# An antibody Fv against an XRE family transcriptional regulator

The binder covers a largely helical surface of an XRE family transcriptional regulator from Bacteroidales, including the short loops between the helices. The patch mixes charged and polar side chains with aromatic ones.

Target sequence: MKSKIRLYVIDNIKKRRLDNEWSQRYLGDCLNVSQGFIQKIENPKSDKSYNIDHLNELAKIFKCSIKDFFPDIPL

Starting Fv: VH: QVQLQESGAGLVKPSETLSLTCGVAGGSMSGHTWSWIRQPPGKGLEWIGEITHIGRANYNPSLKSRVTISVDTSKSQFSLKLSSVTAADTAVYYCAREGPDDVTDESKEYWGQGTLVTVSS VL: DIQMTQSPSILSASVGDRVTITCRASQSISKNLAWYQQKPGKAPTLVIYDATKLQSGVPSRFSGTESGTEFTLTISSLQPDDFATYYCQQYYDQNLTFGQGTKLEIK

Predicted complex (target, then binder):
Amino acid sequence: MKSKIRLYVIDNIKKRRLDNEWSQRYLGDCLNVSQGFIQKIENPKSDKSYNIDHLNELAKIFKCSIKDFFPDIPL
Amino acid sequence: QVQLQESGAGLVKPSETLSLTCGVAGGSMSGHTWSWIRQPPGKGLEWIGEITHIGRANYNPSLKSRVTISVDTSKSQFSLKLSSVTAADTAVYYCAREGPDDVTDESKEYWGQGTLVTVSS
Amino acid sequence: DIQMTQSPSILSASVGDRVTITCRASQSISKNLAWYQQKPGKAPTLVIYDATKLQSGVPSRFSGTESGTEFTLTISSLQPDDFATYYCQQYYDQNLTFGQGTKLEIK
């Protein structure tokens, strides 16, 4: 089970991926991870989530601040 | 509708470099991966590698030392170079766009018709 | 490297038969499995993706199942157009791999 903060961050990134019409495999290639890794992270029943290094690269990929993935207050 | 078409020399001499280009029409290259697959006559399919429009490539480990895939987004093309070829590299070569994911019908898989490349003296 | 072991290599069947082709992954690939159909001289075409989902335009007689690392393609009532070679492919890993293929022949 993912924590509330992990789900928030993952859902934010998934929304950005879908808004760009990017496949899971494309995002995986951008992060140099497998499509299966992205699939497990985006699956709410999995315990996988992005680490800090992944979030840093995702901010570059989406051309945003790392902080943009997080809520303003703790969950 | 996305359409893919392979082009390049159909005959390559041993030890030389096989070079193919895939033209992409009817859609953007962004958001998908673009791949090369080959099939020796009478045999199965072998994935060679893939590339994104920004130039990120992944290769089949068994071919990685000889393979380069590149992309030219201004021409909507991606290409394959396979160095030091032998008769074992004789195959039909296909270019393709990745297929299945959670993006809807717009994420359909597309294949070129394939082009036979023969490695012979 | 994820190996896909496909069986049988050749399957002889008659129109109207129910046929099943099996593919086994060397490790867990979740639902990241596709089935392709290929006719002589043509590029492969996608039949099933995400292990069980039917590609648009594919007849409903085709279906896919998954159980652990074992995947099946079933054709419930074989038609003349279905005689072809079938391949499974995993797309879980960065290195995609195909099964060796199953040639479905008319008996």

The structures and binding outcomes here are all computed predictions, with no affinity measurements behind them. Numbering runs sequentially along each chain, without an antibody numbering scheme.

At the start, the heavy chain lies over target S23, R25, Y26 and D29. The light chain also reaches target R25 and covers the stretch from target N32 to K40. Each round modifies the best design so far and is compared with it.

## CDR-L3 and CDR-H1 around target R25

Round 1 makes light-chain Q94H. The glutamine hydrogen-bonds to target N32, rests against target V33 and S34, and bonds to target R25 through its backbone. The substitution is predicted to be neutral and is not kept. Histidine retains only the backbone bond, suggesting that the other contacts are dispensable here.

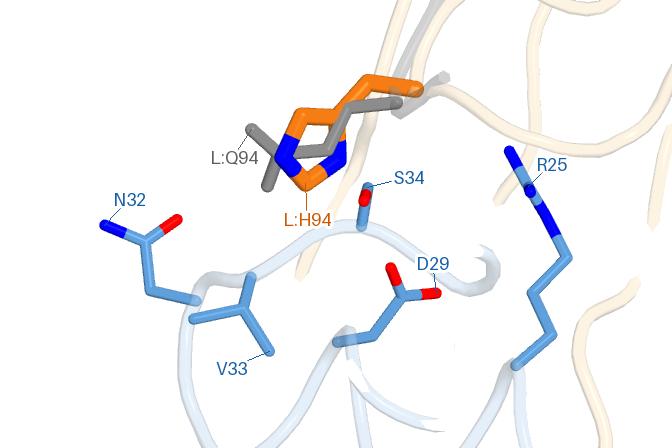
Light-chain Q94H beside target R25, N32, V33 and S34, with the old side chain gray, the new one orange and target residues blue. The close-ups each come from a single predicted structure, whose polar contacts are dashed; only those that persist from model to model count as bonds in the text.

In round 2, heavy-chain T33V replaces a threonine lying against target R25. This is predicted to be beneficial and is carried forward. Valine contacts both target R25 and Y26, although heavy-chain G31 loses a backbone bond to target S23. Trading a hydroxyl for a methyl probably suits the aromatic ring without adding bulk.

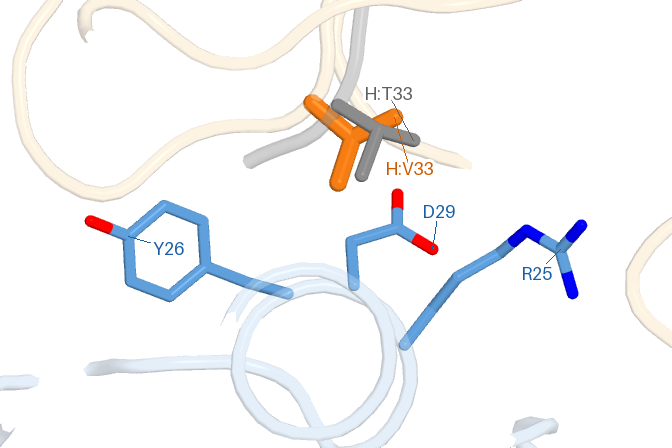
Heavy-chain T33V with target R25, Y26 and D29.

Round 3 tests heavy-chain H32Y, where histidine only grazes target Y26. Predicted to be helpful, the substitution stays. Tyrosine makes equally little contact, but heavy-chain S35 gains a hydrogen bond to target R25, while the backbones of light-chain Y91, D93 and Q94 lose theirs. The benefit may therefore be indirect.

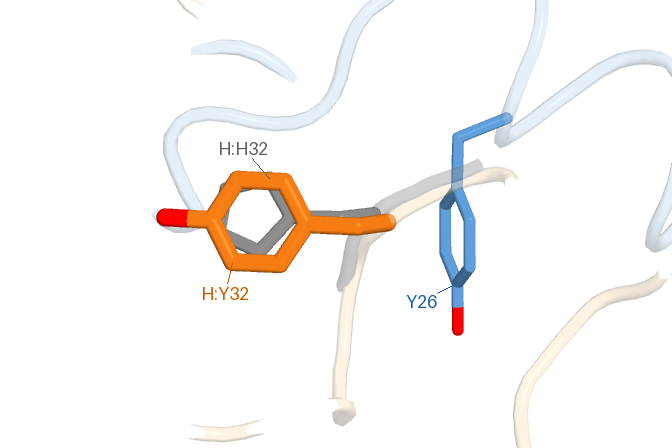
Heavy-chain H32Y with target Y26.

Round 4 combines heavy-chain V33Y + E50Q. The valine sits against target R25 and Y26, and the glutamate forms a salt bridge with target R25 close to the like-charged D29. The pair is predicted to be strongly deleterious. The pose changes, with tyrosine touching target Y26 and hydrogen-bonding to D29, and glutamine finding no stable partner. Added bulk, the lost salt bridge or both could be responsible.

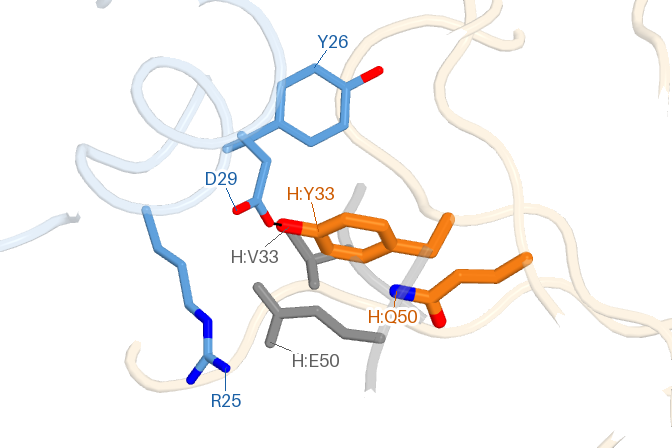
Heavy-chain V33Y + E50Q with target R25, Y26 and D29.

Round 5 changes the same valine alone, through heavy-chain V33I. The extra carbon is predicted to be harmful. Isoleucine still meets target R25 and Y26, but hydrogen bonds shift elsewhere: new ones form, while heavy-chain S35 and E98 lose theirs to target R25 and S23, respectively. The site may have little room to spare.

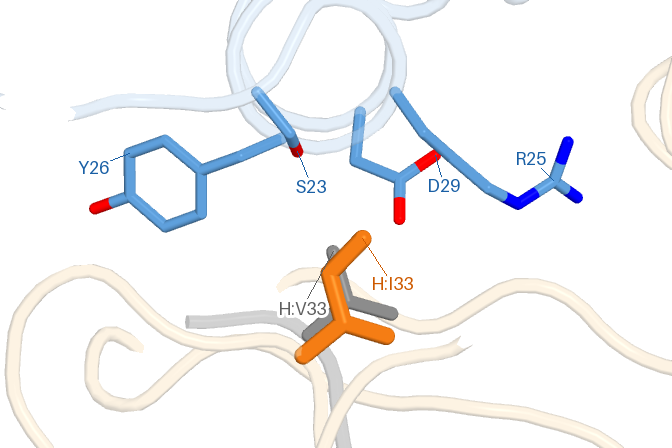
Heavy-chain V33I with target S23, R25, Y26 and D29.

Light-chain Q94L, in round 6, replaces the glutamine that bonds to target N32 and lies along target V33 and S34. It is predicted to be very harmful. Leucine preserves the packing and gains a backbone bond to target R25, but loses the bond to target N32. Histidine also loses that bond without penalty, so leucine's nonpolar character or shape is the likelier problem.

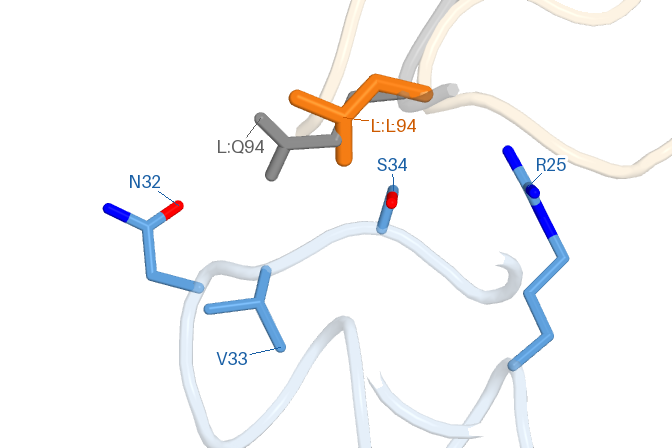
Light-chain Q94L with target R25, N32, V33 and S34.

## The target loops and the helix between them

Round 7 pairs heavy-chain E98L + light-chain Q94S, replacing side chains that hydrogen-bond to target S23 and N32, respectively. Together they are predicted to be deleterious. Leucine has no lasting target contact, and serine offers only a backbone bond to target R25. Lost polar contacts may outweigh new packing by heavy-chain V103 against target W22 and S23, though neither substitution is isolated.

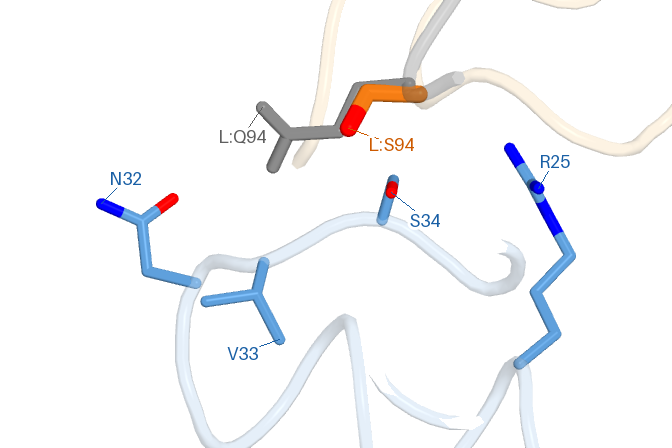
Light-chain Q94S with target R25, N32, V33 and S34.

Round 8 introduces heavy-chain G31D at a glycine that brushes target W22 and Y26. The change is predicted to be harmful, even though aspartate packs against and hydrogen-bonds to target W22. The contacts do not explain this, but the loop may need glycine's flexibility.

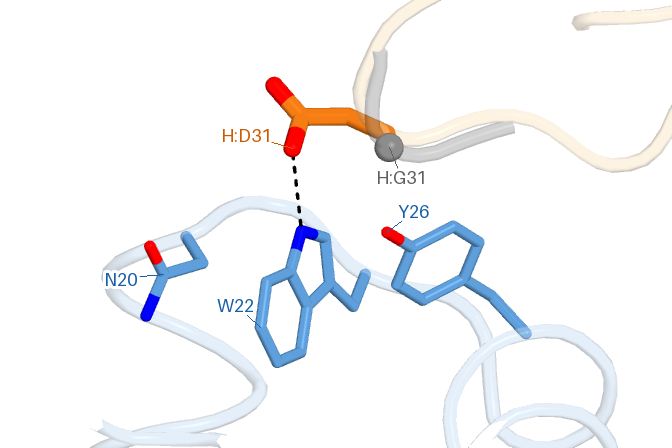
Heavy-chain G31D with target N20, W22 and Y26.

Round 9 makes heavy-chain H53D + light-chain N95F. The histidine scarcely reaches target Y26, and the asparagine has no persistent target contact. The combination is predicted to be beneficial, and both substitutions are carried forward. Aspartate hydrogen-bonds to and packs against target Y26, heavy-chain I54 settles onto target C30, and phenylalanine stays unengaged. A closer CDR-H2 fit is plausible, but the two contributions cannot be separated.

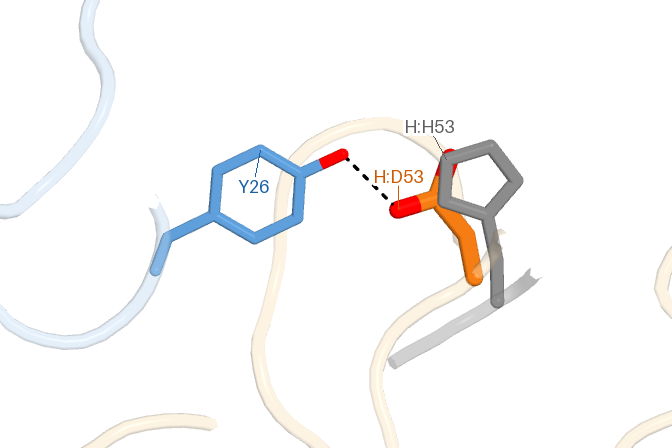
Heavy-chain H53D with target Y26.

## The center and edges of the patch

Round 10 tries heavy-chain V33W + light-chain Y92W. The valine contacts target R25 and Y26. The tyrosine lies against target G36 and K40, hydrogen-bonds to that lysine, and uses its backbone to bond with target S34 and G36. The double substitution is predicted to be severely deleterious. No reliable pose emerges, so crowding by the tryptophans is only a guess.

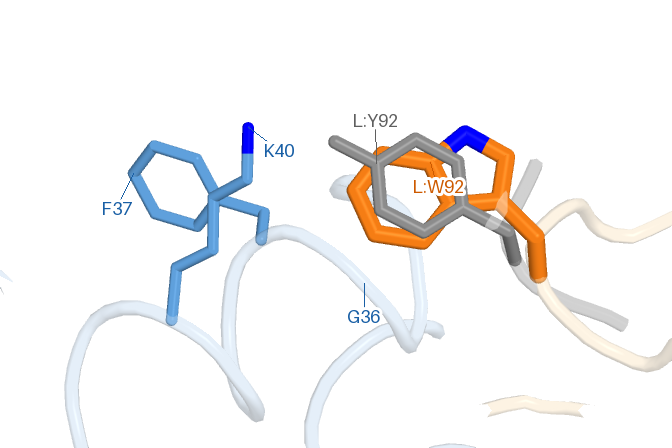
Light-chain Y92W with target G36, F37 and K40.

In round 11, heavy-chain V103K alters a residue that skims target R17, L18, W22 and S23. This is predicted to be harmless, but without a gain it is not retained. Lysine makes no consistent contact and may simply face solvent.

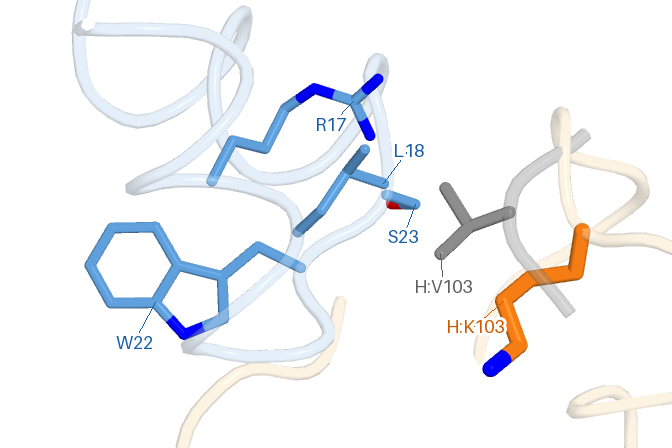
Heavy-chain V103K with target R17, L18, W22 and S23.

Round 12, light-chain Y92F, removes the hydroxyl from the tyrosine contacting target S34, G36 and K40. The effect is predicted to be neutral, and tyrosine stays. Phenylalanine loses the hydrogen bonds to target S34 and K40 but preserves the packing and the backbone bond to target G36, which probably matter more.

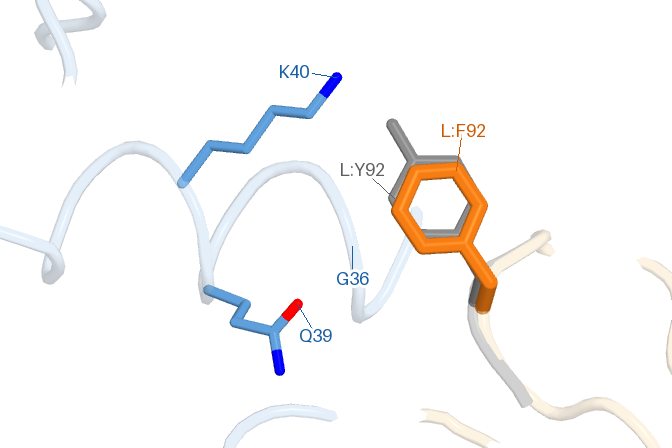
Light-chain Y92F with target G36, Q39 and K40.

Round 13 makes heavy-chain S35N at a serine now only marginally touching target R25. Asparagine is predicted to be neutral and is not adopted. It has no regular target partner, and light-chain N32 loses its hydrogen bond to target Q39. Neither contact seems essential.

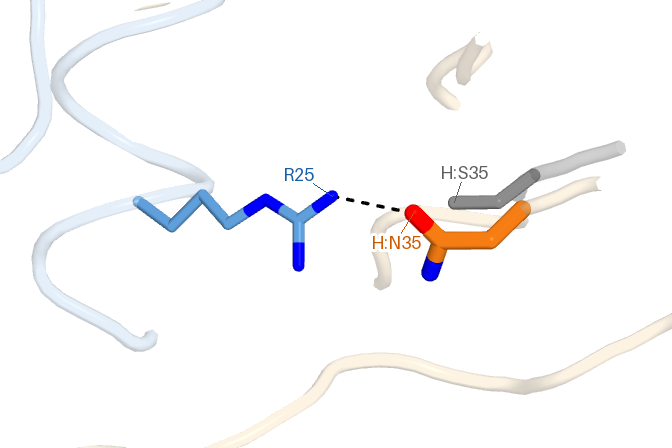
Heavy-chain S35N with target R25.

Heavy-chain V33R + G99D, in round 14, replaces the valine against target R25 and Y26 and a glycine that just reaches target R25. This pair is predicted to be highly harmful. Arginine maintains the packing but brings positive charge beside target R25. Aspartate grazes target S23, which loses its bond to heavy-chain E98. Charge repulsion is a likely factor, although losing the glycine could also matter.

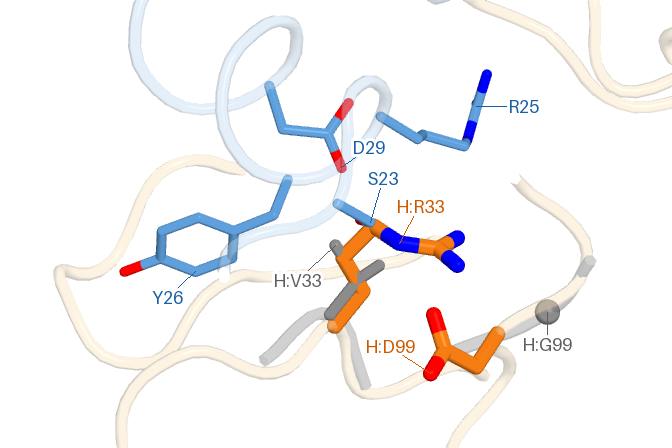
Heavy-chain V33R + G99D with target S23, R25, Y26 and D29.

## CDR-H2 and the surrounding contacts

Round 15 tests heavy-chain I54R + K108F. The isoleucine rests on target C30, and the lysine hydrogen-bonds to the backbone of target E21. The result is predicted to be strongly deleterious. Arginine only brushes target Y26, C30 and I61, and phenylalanine holds no contact. Heavy-chain E106 newly engages target S23, Q24 and R25, apparently without making up for the losses.

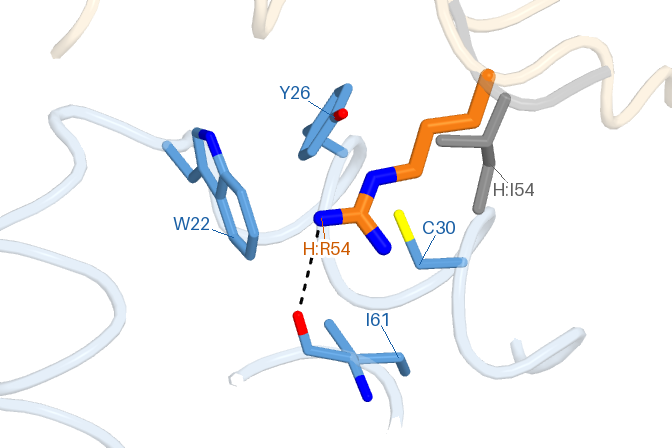
Heavy-chain I54R with target W22, Y26, C30 and I61.

In round 16, light-chain S30Q replaces a serine hydrogen-bonded to target Q39. The substitution is predicted to be harmless but no improvement, so serine remains. Glutamine touches target Q39 and K40 only lightly, suggesting that this peripheral bond contributes little.

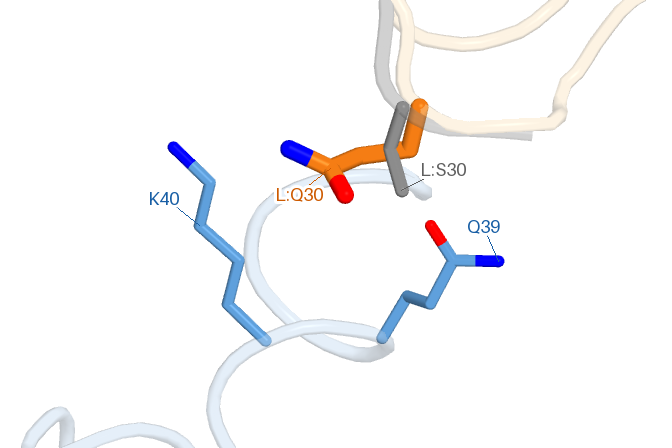
Light-chain S30Q with target Q39 and K40.

Round 17 combines heavy-chain V33D + N58K, changing the valine against target R25 and Y26 and an asparagine hydrogen-bonded to target D29. These are predicted to be very harmful together. The pose is too uncertain for contacts to be read. Burying a charge in place of valine or disturbing the asparagine's bond could each be costly.

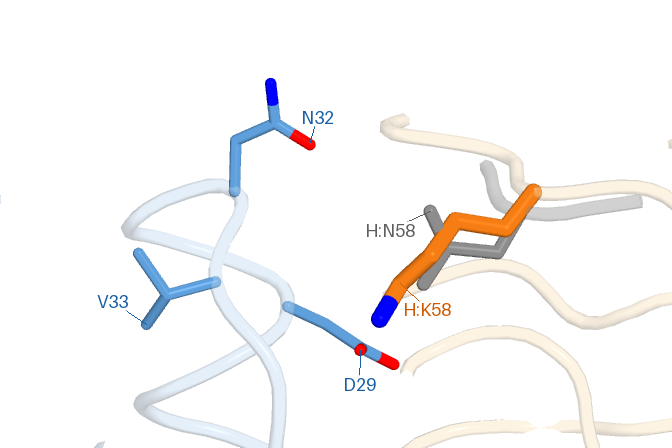
Heavy-chain N58K laid onto the earlier design's pose, with target D29, N32 and V33.

Round 18 makes heavy-chain Y32L + D53V. The tyrosine grazes target Y26, while the aspartate packs against it and hydrogen-bonds to it. The pair is predicted to be severely deleterious. Both new side chains hardly reach target Y26, though contacts with target S23 and R25 appear elsewhere. Losing the aspartate's bond may contribute, as may losing an indirect effect of the tyrosine.

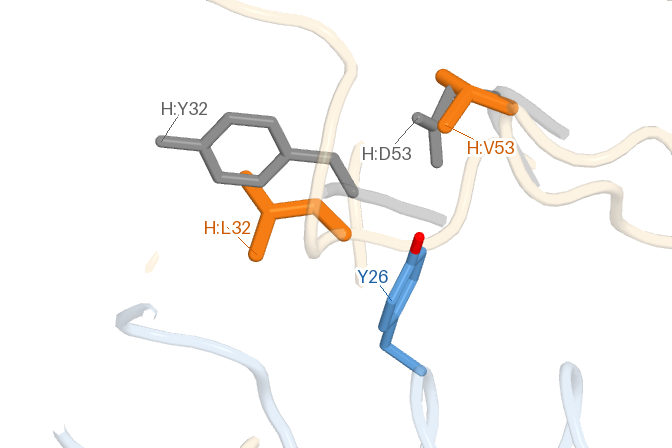
Heavy-chain Y32L + D53V with target Y26.

## The whole interface

The best design overall carries heavy-chain H32Y + T33V + H53D and light-chain N95F. It has a confidently modelled interface and is predicted to be far better than the start.

Final Fv: VH: QVQLQESGAGLVKPSETLSLTCGVAGGSMSGYVWSWIRQPPGKGLEWIGEITDIGRANYNPSLKSRVTISVDTSKSQFSLKLSSVTAADTAVYYCAREGPDDVTDESKEYWGQGTLVTVSS VL: DIQMTQSPSILSASVGDRVTITCRASQSISKNLAWYQQKPGKAPTLVIYDATKLQSGVPSRFSGTESGTEFTLTISSLQPDDFATYYCQQYYDQFLTFGQGTKLEIK

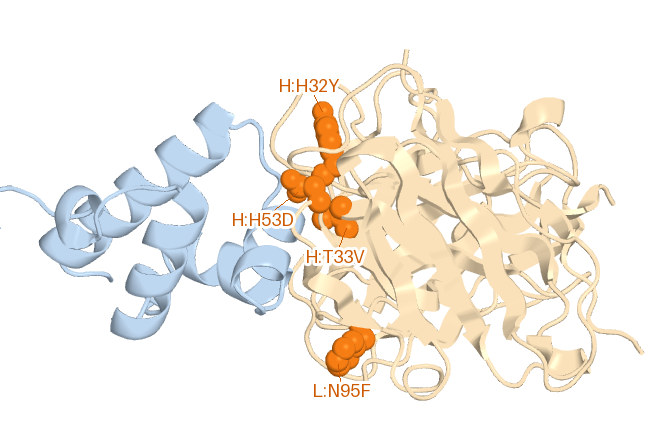
The final complex, with the target pale blue, the binder pale orange and side chains that differ from the start as orange spheres.

The predictions favor a close fit around target R25 and Y26. Heavy-chain position 33 does best with compact, nonpolar valine, and position 32 with tyrosine. Heavy-chain D53 bonds to target Y26, though its predicted benefit is seen only alongside light-chain F95.

They also favor keeping heavy-chain E50 paired with target R25, nonpolar heavy-chain I54 on target C30, and polar heavy-chain N58, E98 and K108 bonded to target D29, S23 and E21, respectively. That evidence comes entirely from paired substitutions. In the light chain, position 92 accepts tyrosine or phenylalanine against target G36 and K40, and position 94 suits polar glutamine or histidine. Heavy-chain positions 35 and 103 and light-chain position 30 tolerate the substitutions tried.

The predictions argue against larger or charged residues at heavy-chain position 33, aspartate in place of heavy-chain G31, and leucine at light-chain position 94.